Engineer: An outward-facing phenylalanine, set among small glycines and alanines, marks this site on a DUF488 domain-containing protein from Halobacteria. The binder is a nanobody, numbered sequentially rather than by an antibody scheme.

Target: MAPDGSVRDTTLTALRHGLVHRSADEFVVGVVCHPPSALRAVVDECEPALAPPAEVLETFERRCEAFKRGGLCDEGAHNAAWEDVGVDDRYRDLLETDPGASDALDRLRDRLEAGQSLLLVGDEPSENRRSHRTILRERLERVE

Starting nanobody: EVQLVESGGGLVQAGGSLRLSCVASGIKVEKHLLAWYRQPPGNERDWVATIFRQYTNYADSVKGRFTVSRDNAKNTLYLQMNSLEPEDTATYYCWDYFNDIWGQGTLVTVSS

Computed backbone of the complex, before any changes:
């Protein structure tokens, strides 16, 4: 049996600034809720169904701004708000229960099983920011 | 009722050290975003340091000299101030962001 393709993840910032380069055999997937034009220009496909739900992101963003007003730096506020809102758990639940997310996962798994590799792209400004990308990568690498 | 009570201020010579305490009641310090501010004589309150869980941040003017910390068992916030300078002279306040509650302040005077 031929081995499955591999999965990597990165940010739009890293791709645009040449810190990360896509491989010729990678299918590049944007996994953000509201993909900006800059992201659409560099990916092969956008899968917003694999981003956290808009209401979770709104709660997270409000908490992040509150923490910045209280004096945390941008990175600290992001990671603190991510933990405080429980985004990891809410995102894992989305991947297990949402039909749209399940359909998108199945399509990406089909590419991996066909031997194609994936590059997941988010819109966070750095890798030091907590992100759903790492959870999604783990889920796609898991054998059922 | 939420209350914050600062203590530990006093007169200290330049180069010295001092530790401020802020004892909280009505909240748990490990669950709140807490900050130290200071008000130099005749000036506005300036942000000094913030702590939430393991996350901390400091004003540039105090980085490397001041350390914010807490003791969850004593429900107390601390500010360790080292290498004090006359410019550090101020009334120091602790602040609970979530409730917008301030302490009464503790005066720190750094002499030359």
């Amino acid at each position: 049996m031929a081995p499955d393709g591999s999965v990597r993840d990165t940010t739009l910032t890293a791709l645009r600034h040449g810190l990360v380069h896509r491989s010729a055999d990678e299918f590049v997937v944007g996994v953000v809720c509201h993909p900006p034009s800059a992201l659409r220009a560099v990916v092969d496909e956008c899968e917003p169904a694999l981003a956290p739900p808009a209401e979770v992101l709104e709660t997270f963003e409000r908490r992040c701004e509150a923490f910045k007003r209280g004096g945390l730096c941008d990175e600290g506020a992001h990671n603190a708000a991510w933990e405080d809102v429980g985004v990891d758990d809410r995102y894992r639940d989305l991947l297990e229960t949402d039909p749209g997310a399940s359909d998108a996962l199945d399509r990406l798994r089909d590419r991996l099983e066909a031997g194609q590799s994936l590059l997941l792209v988010g819109d966070e400004p750095s890798e030091n920011r907590r992100s759903h990308r790492t959870i999604l990568r783990e889920r796609l690498e898991r054998v059922e | 009722e939420v209350q914050l009570v600062e203590s530990g201020g006093g007169l200290v010579q330049a180069g010295g050290s001092l530790r401020l305490s802020c004892v909280a009641s009505g909240i748990k310090v490990e669950k709140h975003l807490l900050a130290w501010y200071r008000q130099p004589p005749g000036n506005e309150r300036d942000w000094v340091a913030t702590i939430f869980r393991q996350y901390t941040n400091y004003a540039d003017s105090v980085k490397g000299r001041f350390t914010v910390s807490r003791d969850n068992a004593k429900n107390t916030l601390y500010l360790q101030m080292n290498s004090l300078e006359p410019e550090d002279t101020a009334t120091y306040y602790c602040w609970d962001y979530f409730n917008d509650i301030w302490g009464q302040g503790t005066l720190v005077t750094v002499s030359s």

Analyst: That is the target's Phe67. It lies in a helix with Ala66 and Gly70, followed by a loop carrying Gly71, Leu72 and Cys73, then a helical stretch with Gly76, Asn79, Ala80, Glu83 and Asp84. Every structure and effect on binding here comes from computation, not experiment.

Engineer: Each step mutates the parent sequence, the best nanobody so far. In its CDR3, Tyr97 rests against the target's Ala66 and Gly70. Does Y97L undermine the predicted binding?

Analyst: Yes, severely. The variant has no reliable modelled pose. A flat ring may cover these small residues in a way that branched leucine cannot.

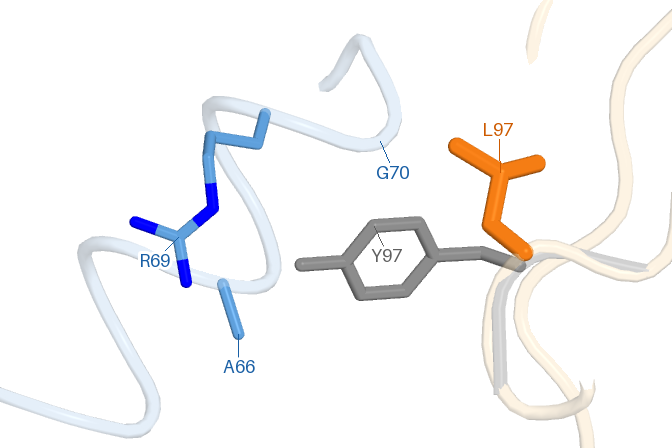
Y97L overlaid on the parent's pose near Ala66, Arg69 and Gly70, with the old side chain gray, the new one orange and target residues blue. These views use one predicted model apiece and draw its polar contacts as dashes; the discussion ignores those that don't recur across predictions.

Engineer: Asn57 in CDR2 hydrogen-bonds to the backbone of the target's Gly71. After N57L, does predicted binding go down?

Analyst: Yes, a long way, and the nanobody cannot be placed with confidence. Leucine is similar in size but lacks the amide, so the lost backbone bond is the likely cost.

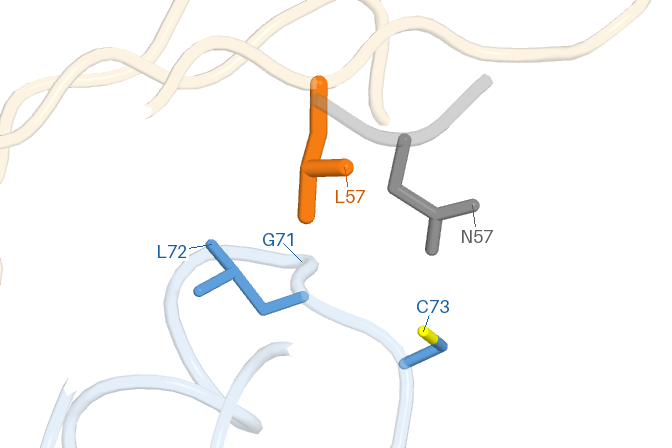
N57L beside the target's Gly71, Leu72 and Cys73.

Engineer: Tyr55, also in CDR2, lies against the target's Leu72, Gly76, Asn79 and Ala80 and hydrogen-bonds to Glu83. True or false: Y55K is predicted to bind less tightly than the parent sequence.

Analyst: True, far less tightly, with no dependable pose. Lysine could in principle pair with Glu83, but a flexible chain probably cannot replace the ring's broad contact with the helix.

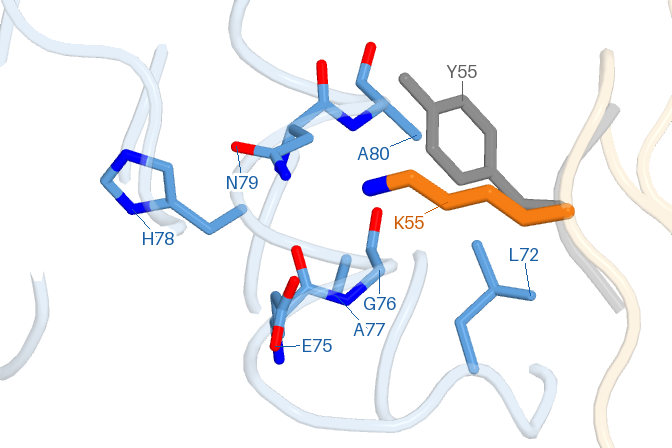
Y55K laid onto the parent's pose near the target's Leu72, Gly76, Asn79 and Ala80.

Engineer: Phe98 in CDR3 touches the target's Phe67. Tell me plainly whether F98I helps or harms predicted binding.

Analyst: It harms it greatly, and no convincing complex emerges. Isoleucine is still hydrophobic, which suggests that the reach or aromatic face of the ring matters against Phe67.

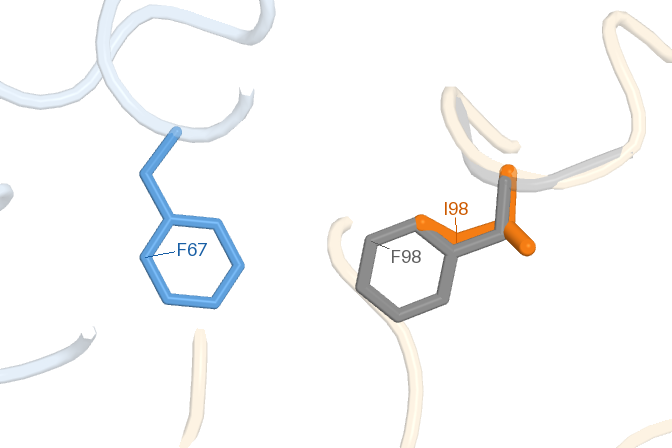
F98I superimposed on the parent's pose beside the target's Phe67.

Engineer: Y55I puts a branched hydrocarbon where Tyr55 covers the target's helix and bonds to Glu83. Does it undermine the modelled interface?

Analyst: Yes, badly, leaving the pose unresolved. Isoleucine has neither ring nor hydroxyl, and either loss could be responsible.

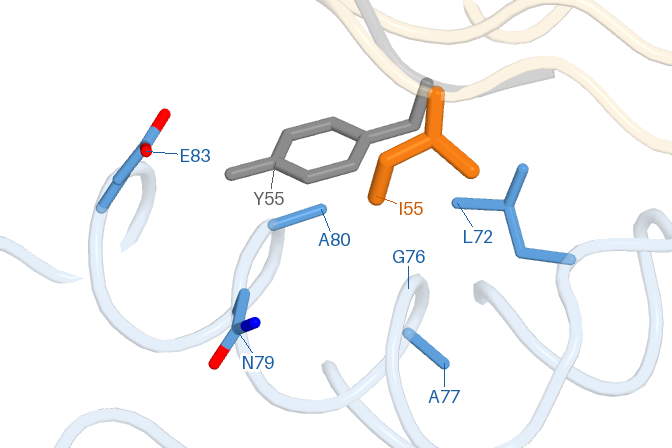
Y55I overlaid on the parent's pose near the target's Leu72, Gly76, Ala80 and Glu83.

Engineer: Y55F keeps that ring and removes only the hydroxyl that meets the target's Glu83. Does expected binding fall?

Analyst: Yes, steeply, and again there is no trustworthy pose. Since only the hydroxyl differs, its bond to Glu83 looks like an important anchor.

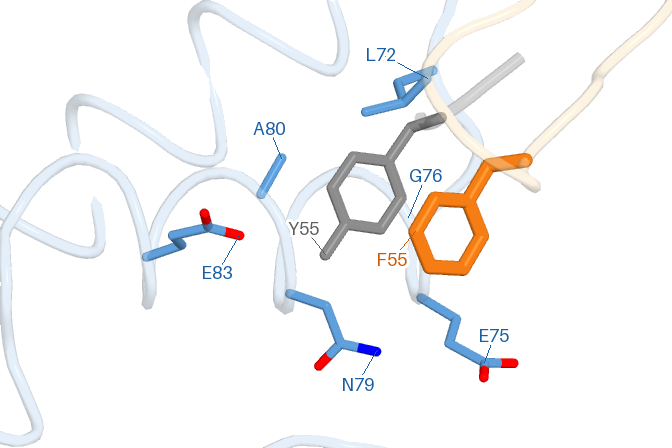
Y55F with the target's Leu72, Gly76, Asn79, Ala80 and Glu83.

Engineer: Y55W offers a larger ring where Tyr55 spans the target's Leu72 to Glu83. True or false: it binds less tightly in the prediction.

Analyst: True, clearly so, though the drop is smaller than with phenylalanine. Trp55 keeps the target's Gly76, Asn79 and Ala80 but loses Leu72 and the Glu83 bond. Its wider face may partly make up for the missing hydroxyl.

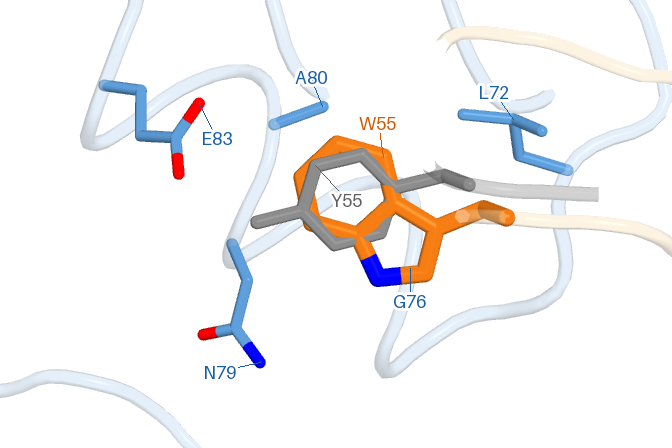
Y55W among the target's Leu72, Gly76, Asn79, Ala80 and Glu83.

Engineer: Tyr97 contacts the target's Ala66 and Gly70 without a hydrogen bond. Does Y97F help or harm predicted binding?

Analyst: It helps, and becomes the parent sequence. Phe97 keeps both contacts and adds the target's Arg69, while the nanobody's Phe52 now touches Asp84. The ring seems to be the useful part here, and dropping an unpaired hydroxyl may make it easier to bury.

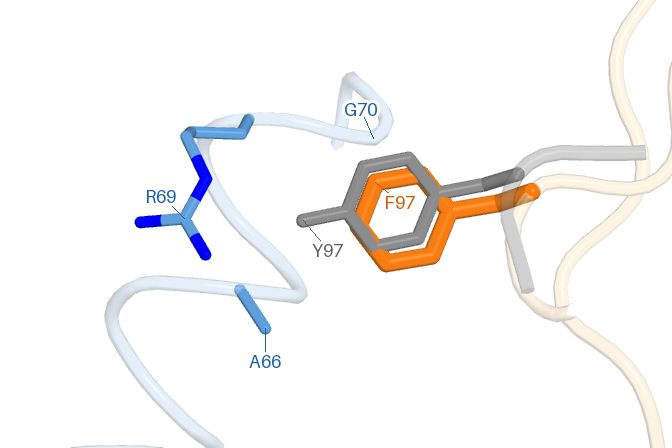
Y97F against the target's Ala66, Arg69 and Gly70.

Engineer: With Phe97 in place, Tyr55 touches the target's Leu72, Asn79, Ala80 and Glu83, still bonding to Glu83. Does Y55K undermine what this parent sequence is predicted to do well?

Analyst: Yes, heavily, with no credible pose. The gain in CDR3 apparently does not let a positive charge stand in for tyrosine.

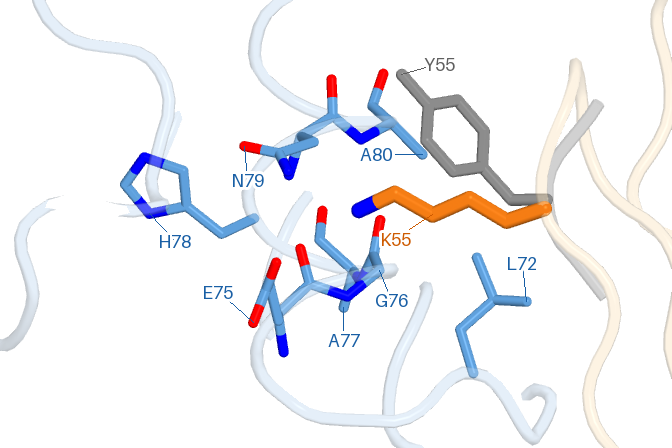
Y55K laid onto the parent's pose by the target's Leu72, Gly76, Asn79 and Ala80.

Engineer: Y55L also replaces the tyrosine that reaches from the target's Leu72 to Glu83. Does computed binding decline?

Analyst: Yes, sharply. Leu55 touches only the target's Leu72 and Gly76. The nanobody's Phe52 gains Leu72 but loses Asp84, and its Thr50 loses Leu72. Leucine seems too short and nonpolar to hold the acidic end of the site.

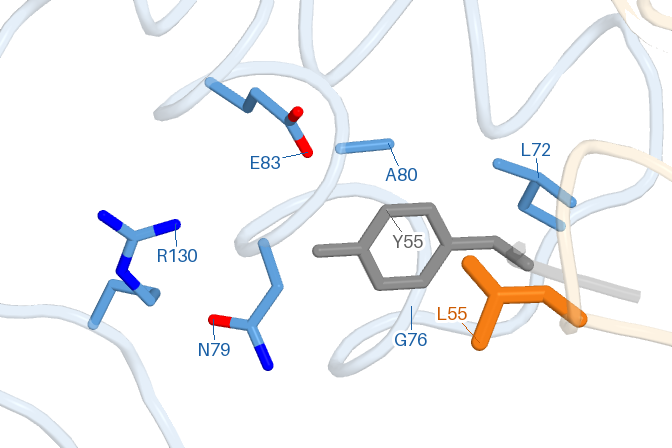
Y55L near the target's Leu72, Gly76, Asn79, Ala80 and Glu83.

Engineer: Phe97 sits on the target's Ala66, Arg69 and Gly70. True or false: F97M is expected to bind less tightly.

Analyst: True, by a wide margin, and its placement is uncertain. Methionine is hydrophobic but flexible, so it probably lacks the rigid, flat face this patch favors.

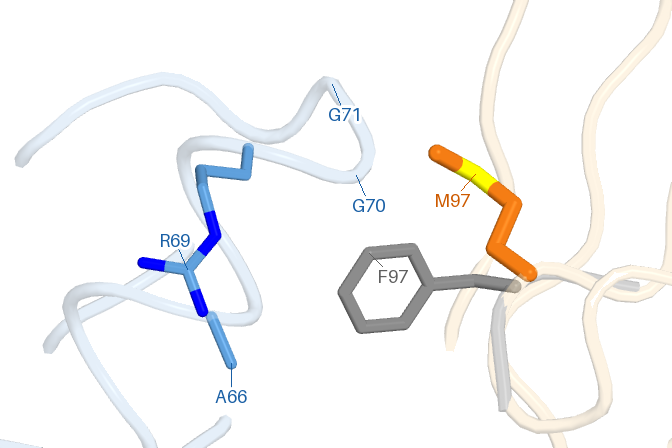
F97M overlaid on the parent's pose near the target's Ala66, Arg69, Gly70 and Gly71.

Engineer: Phe52 in CDR2 contacts the target's Phe67, Ala80 and Asp84. Plainly, does F52Y help or harm in the prediction?

Analyst: It helps, so the parent sequence now carries F52Y+Y97F. Tyr52 keeps those contacts, adds the target's Leu72 and hydrogen-bonds to Asp84, while the nanobody's Arg53 gains packing against Glu83. The ring already ends beside a carboxylate, so the new hydroxyl has a ready partner, which likely explains the gain.

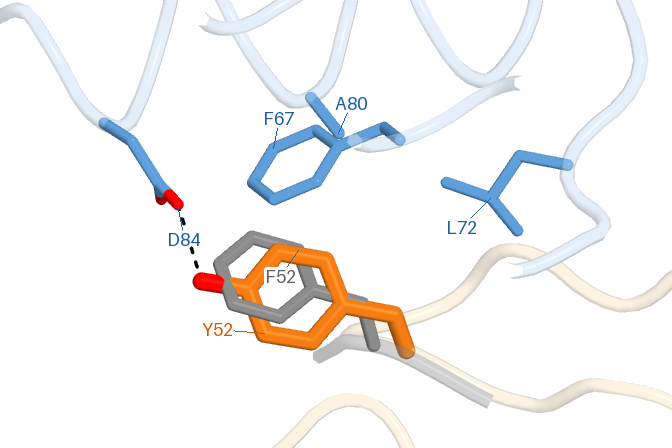
F52Y with the target's Phe67, Leu72, Ala80 and Asp84.

Engineer: Next door, Arg53 leans on the target's Glu83 and forms salt bridges with Glu83 and Asp84. Does R53H undermine predicted binding?

Analyst: Yes, clearly. His53 only grazes those acids. Histidine is shorter and mostly uncharged at neutral pH, so it presumably cannot maintain the salt bridges.

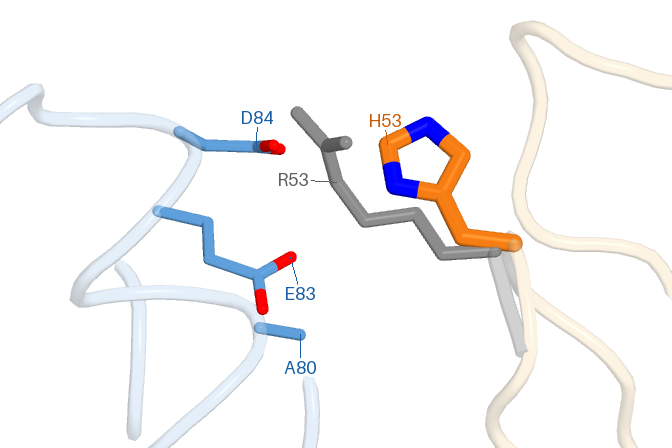
R53H near the target's Ala80, Glu83 and Asp84.

Engineer: Tyr55 now lies along the target's Gly76, Asn79, Ala80 and Glu83, with its hydrogen bond intact. After Y55V, does modelled binding go down?

Analyst: Yes, drastically, and no firm pose is found. Valine is probably too small to cover the helix, and it has nothing to offer Glu83.

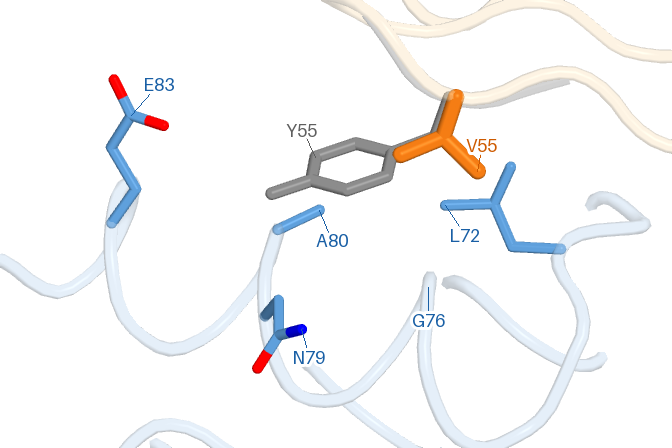
Y55V beside the target's Leu72, Gly76, Asn79, Ala80 and Glu83.

Engineer: Thr50 in CDR2 hydrogen-bonds to the backbone of the target's Gly70 and touches Gly71 and Leu72. True or false: T50Y weakens predicted binding.

Analyst: True, greatly, and the model yields no reliable arrangement. Threonine fits close against the target's backbone. Tyrosine likely crowds that space and carries its hydroxyl too far out for the same bond.

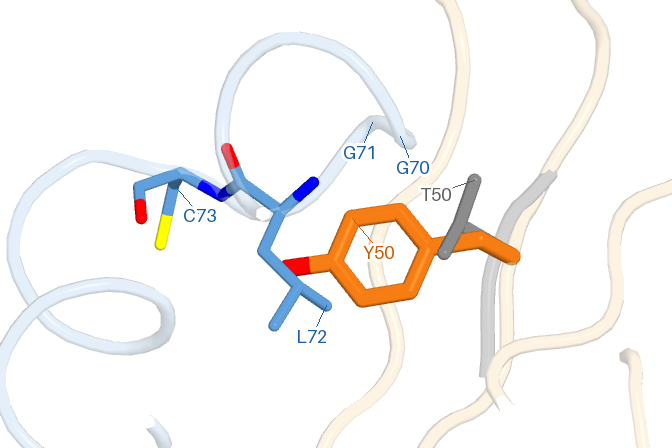
T50Y superimposed on the parent's pose at the target's Gly70, Gly71, Leu72 and Cys73.

Engineer: Leu33 in CDR1 nestles against the target's Phe67, Gly70 and Leu72. Does L33Y help or harm expected binding?

Analyst: It harms it greatly, even though Tyr33 keeps those contacts and hydrogen-bonds to the backbone of Phe67, Gly70 and Gly71. The nanobody's Tyr52 loses the target's Leu72, and its Trp95 and Phe97 both lose Gly70. The larger ring may wedge its neighbors away, costing more than the new bonds return.

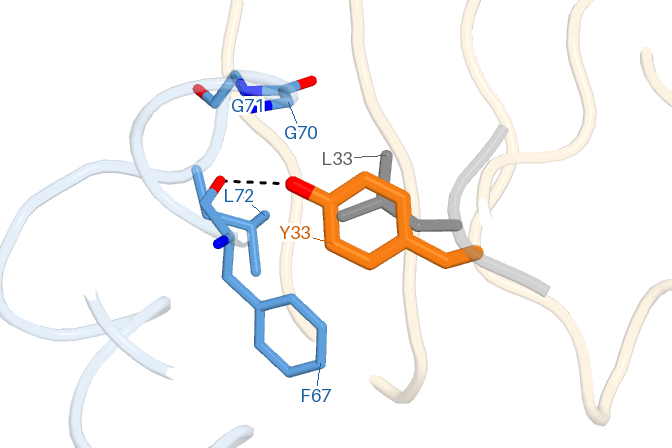
L33Y against the target's Phe67, Gly70, Gly71 and Leu72.

Engineer: In this parent sequence, Phe97 covers the target's Ala66, Phe67 and Gly70. Does F97L undermine the predicted interface?

Analyst: Yes, severely, with no secure pose. Leucine fares poorly here in both backgrounds, as does methionine in its own step, which points to a need for the aromatic ring.

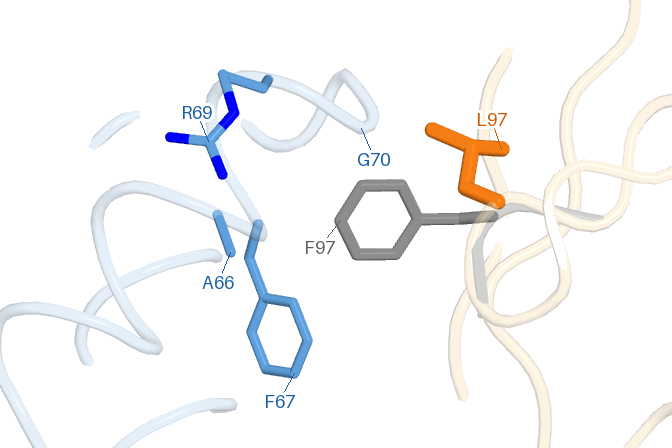
F97L laid onto the parent's pose near the target's Ala66, Phe67, Arg69 and Gly70.

Engineer: Which design comes out best overall?

Analyst: F52Y+Y97F. Its predicted binding is far better than that of the starting nanobody, although the modelled interface is only moderately confident.

Final nanobody: EVQLVESGGGLVQAGGSLRLSCVASGIKVEKHLLAWYRQPPGNERDWVATIYRQYTNYADSVKGRFTVSRDNAKNTLYLQMNSLEPEDTATYYCWDFFNDIWGQGTLVTVSS

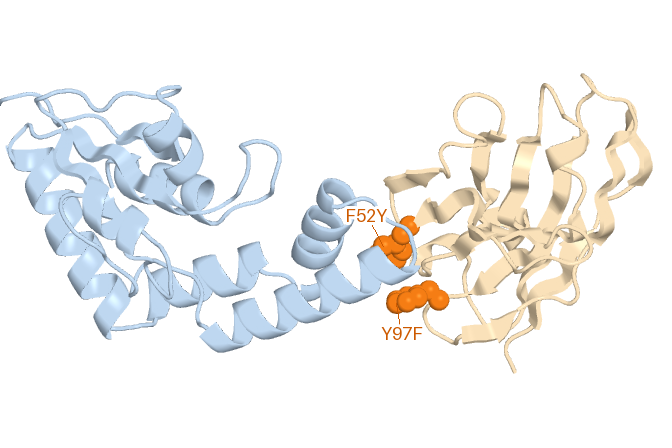
The whole final complex, with the target pale blue, the nanobody pale orange and the side chains that differ from the start as orange spheres.

Engineer: So what does this target want from a binder?

Analyst: The predictions favor aromatic rings over the nonpolar patch formed by the target's Ala66, Phe67 and Gly70, with phenylalanine at binder positions 97 and 98. Toward the acidic end, they favor rings tipped with a hydroxyl: the binder's Tyr52 for Asp84 and Tyr55 for Glu83, with the long, positive Arg53 pairing with both acids. The comparison of tyrosine with phenylalanine is the broadest lesson, since the hydroxyl appears to pay at 52 and 55, where a carboxylate accepts it, but not at 97.

Around the target's Gly70 to Leu72, the predictions favor compact side chains. The binder's Thr50 and Asn57 bond to the backbone, and Leu33 supplies nonpolar packing. Trp47 and Trp95 also touch the glycines, but no step tests them.

They disfavor swapping the rings at 55, 97 or 98 for aliphatic chains, removing the polar groups at 55 or 57, and shortening Arg53 to histidine. They also argue against a bulky ring at 33 or 50, even one that brings new hydrogen bonds.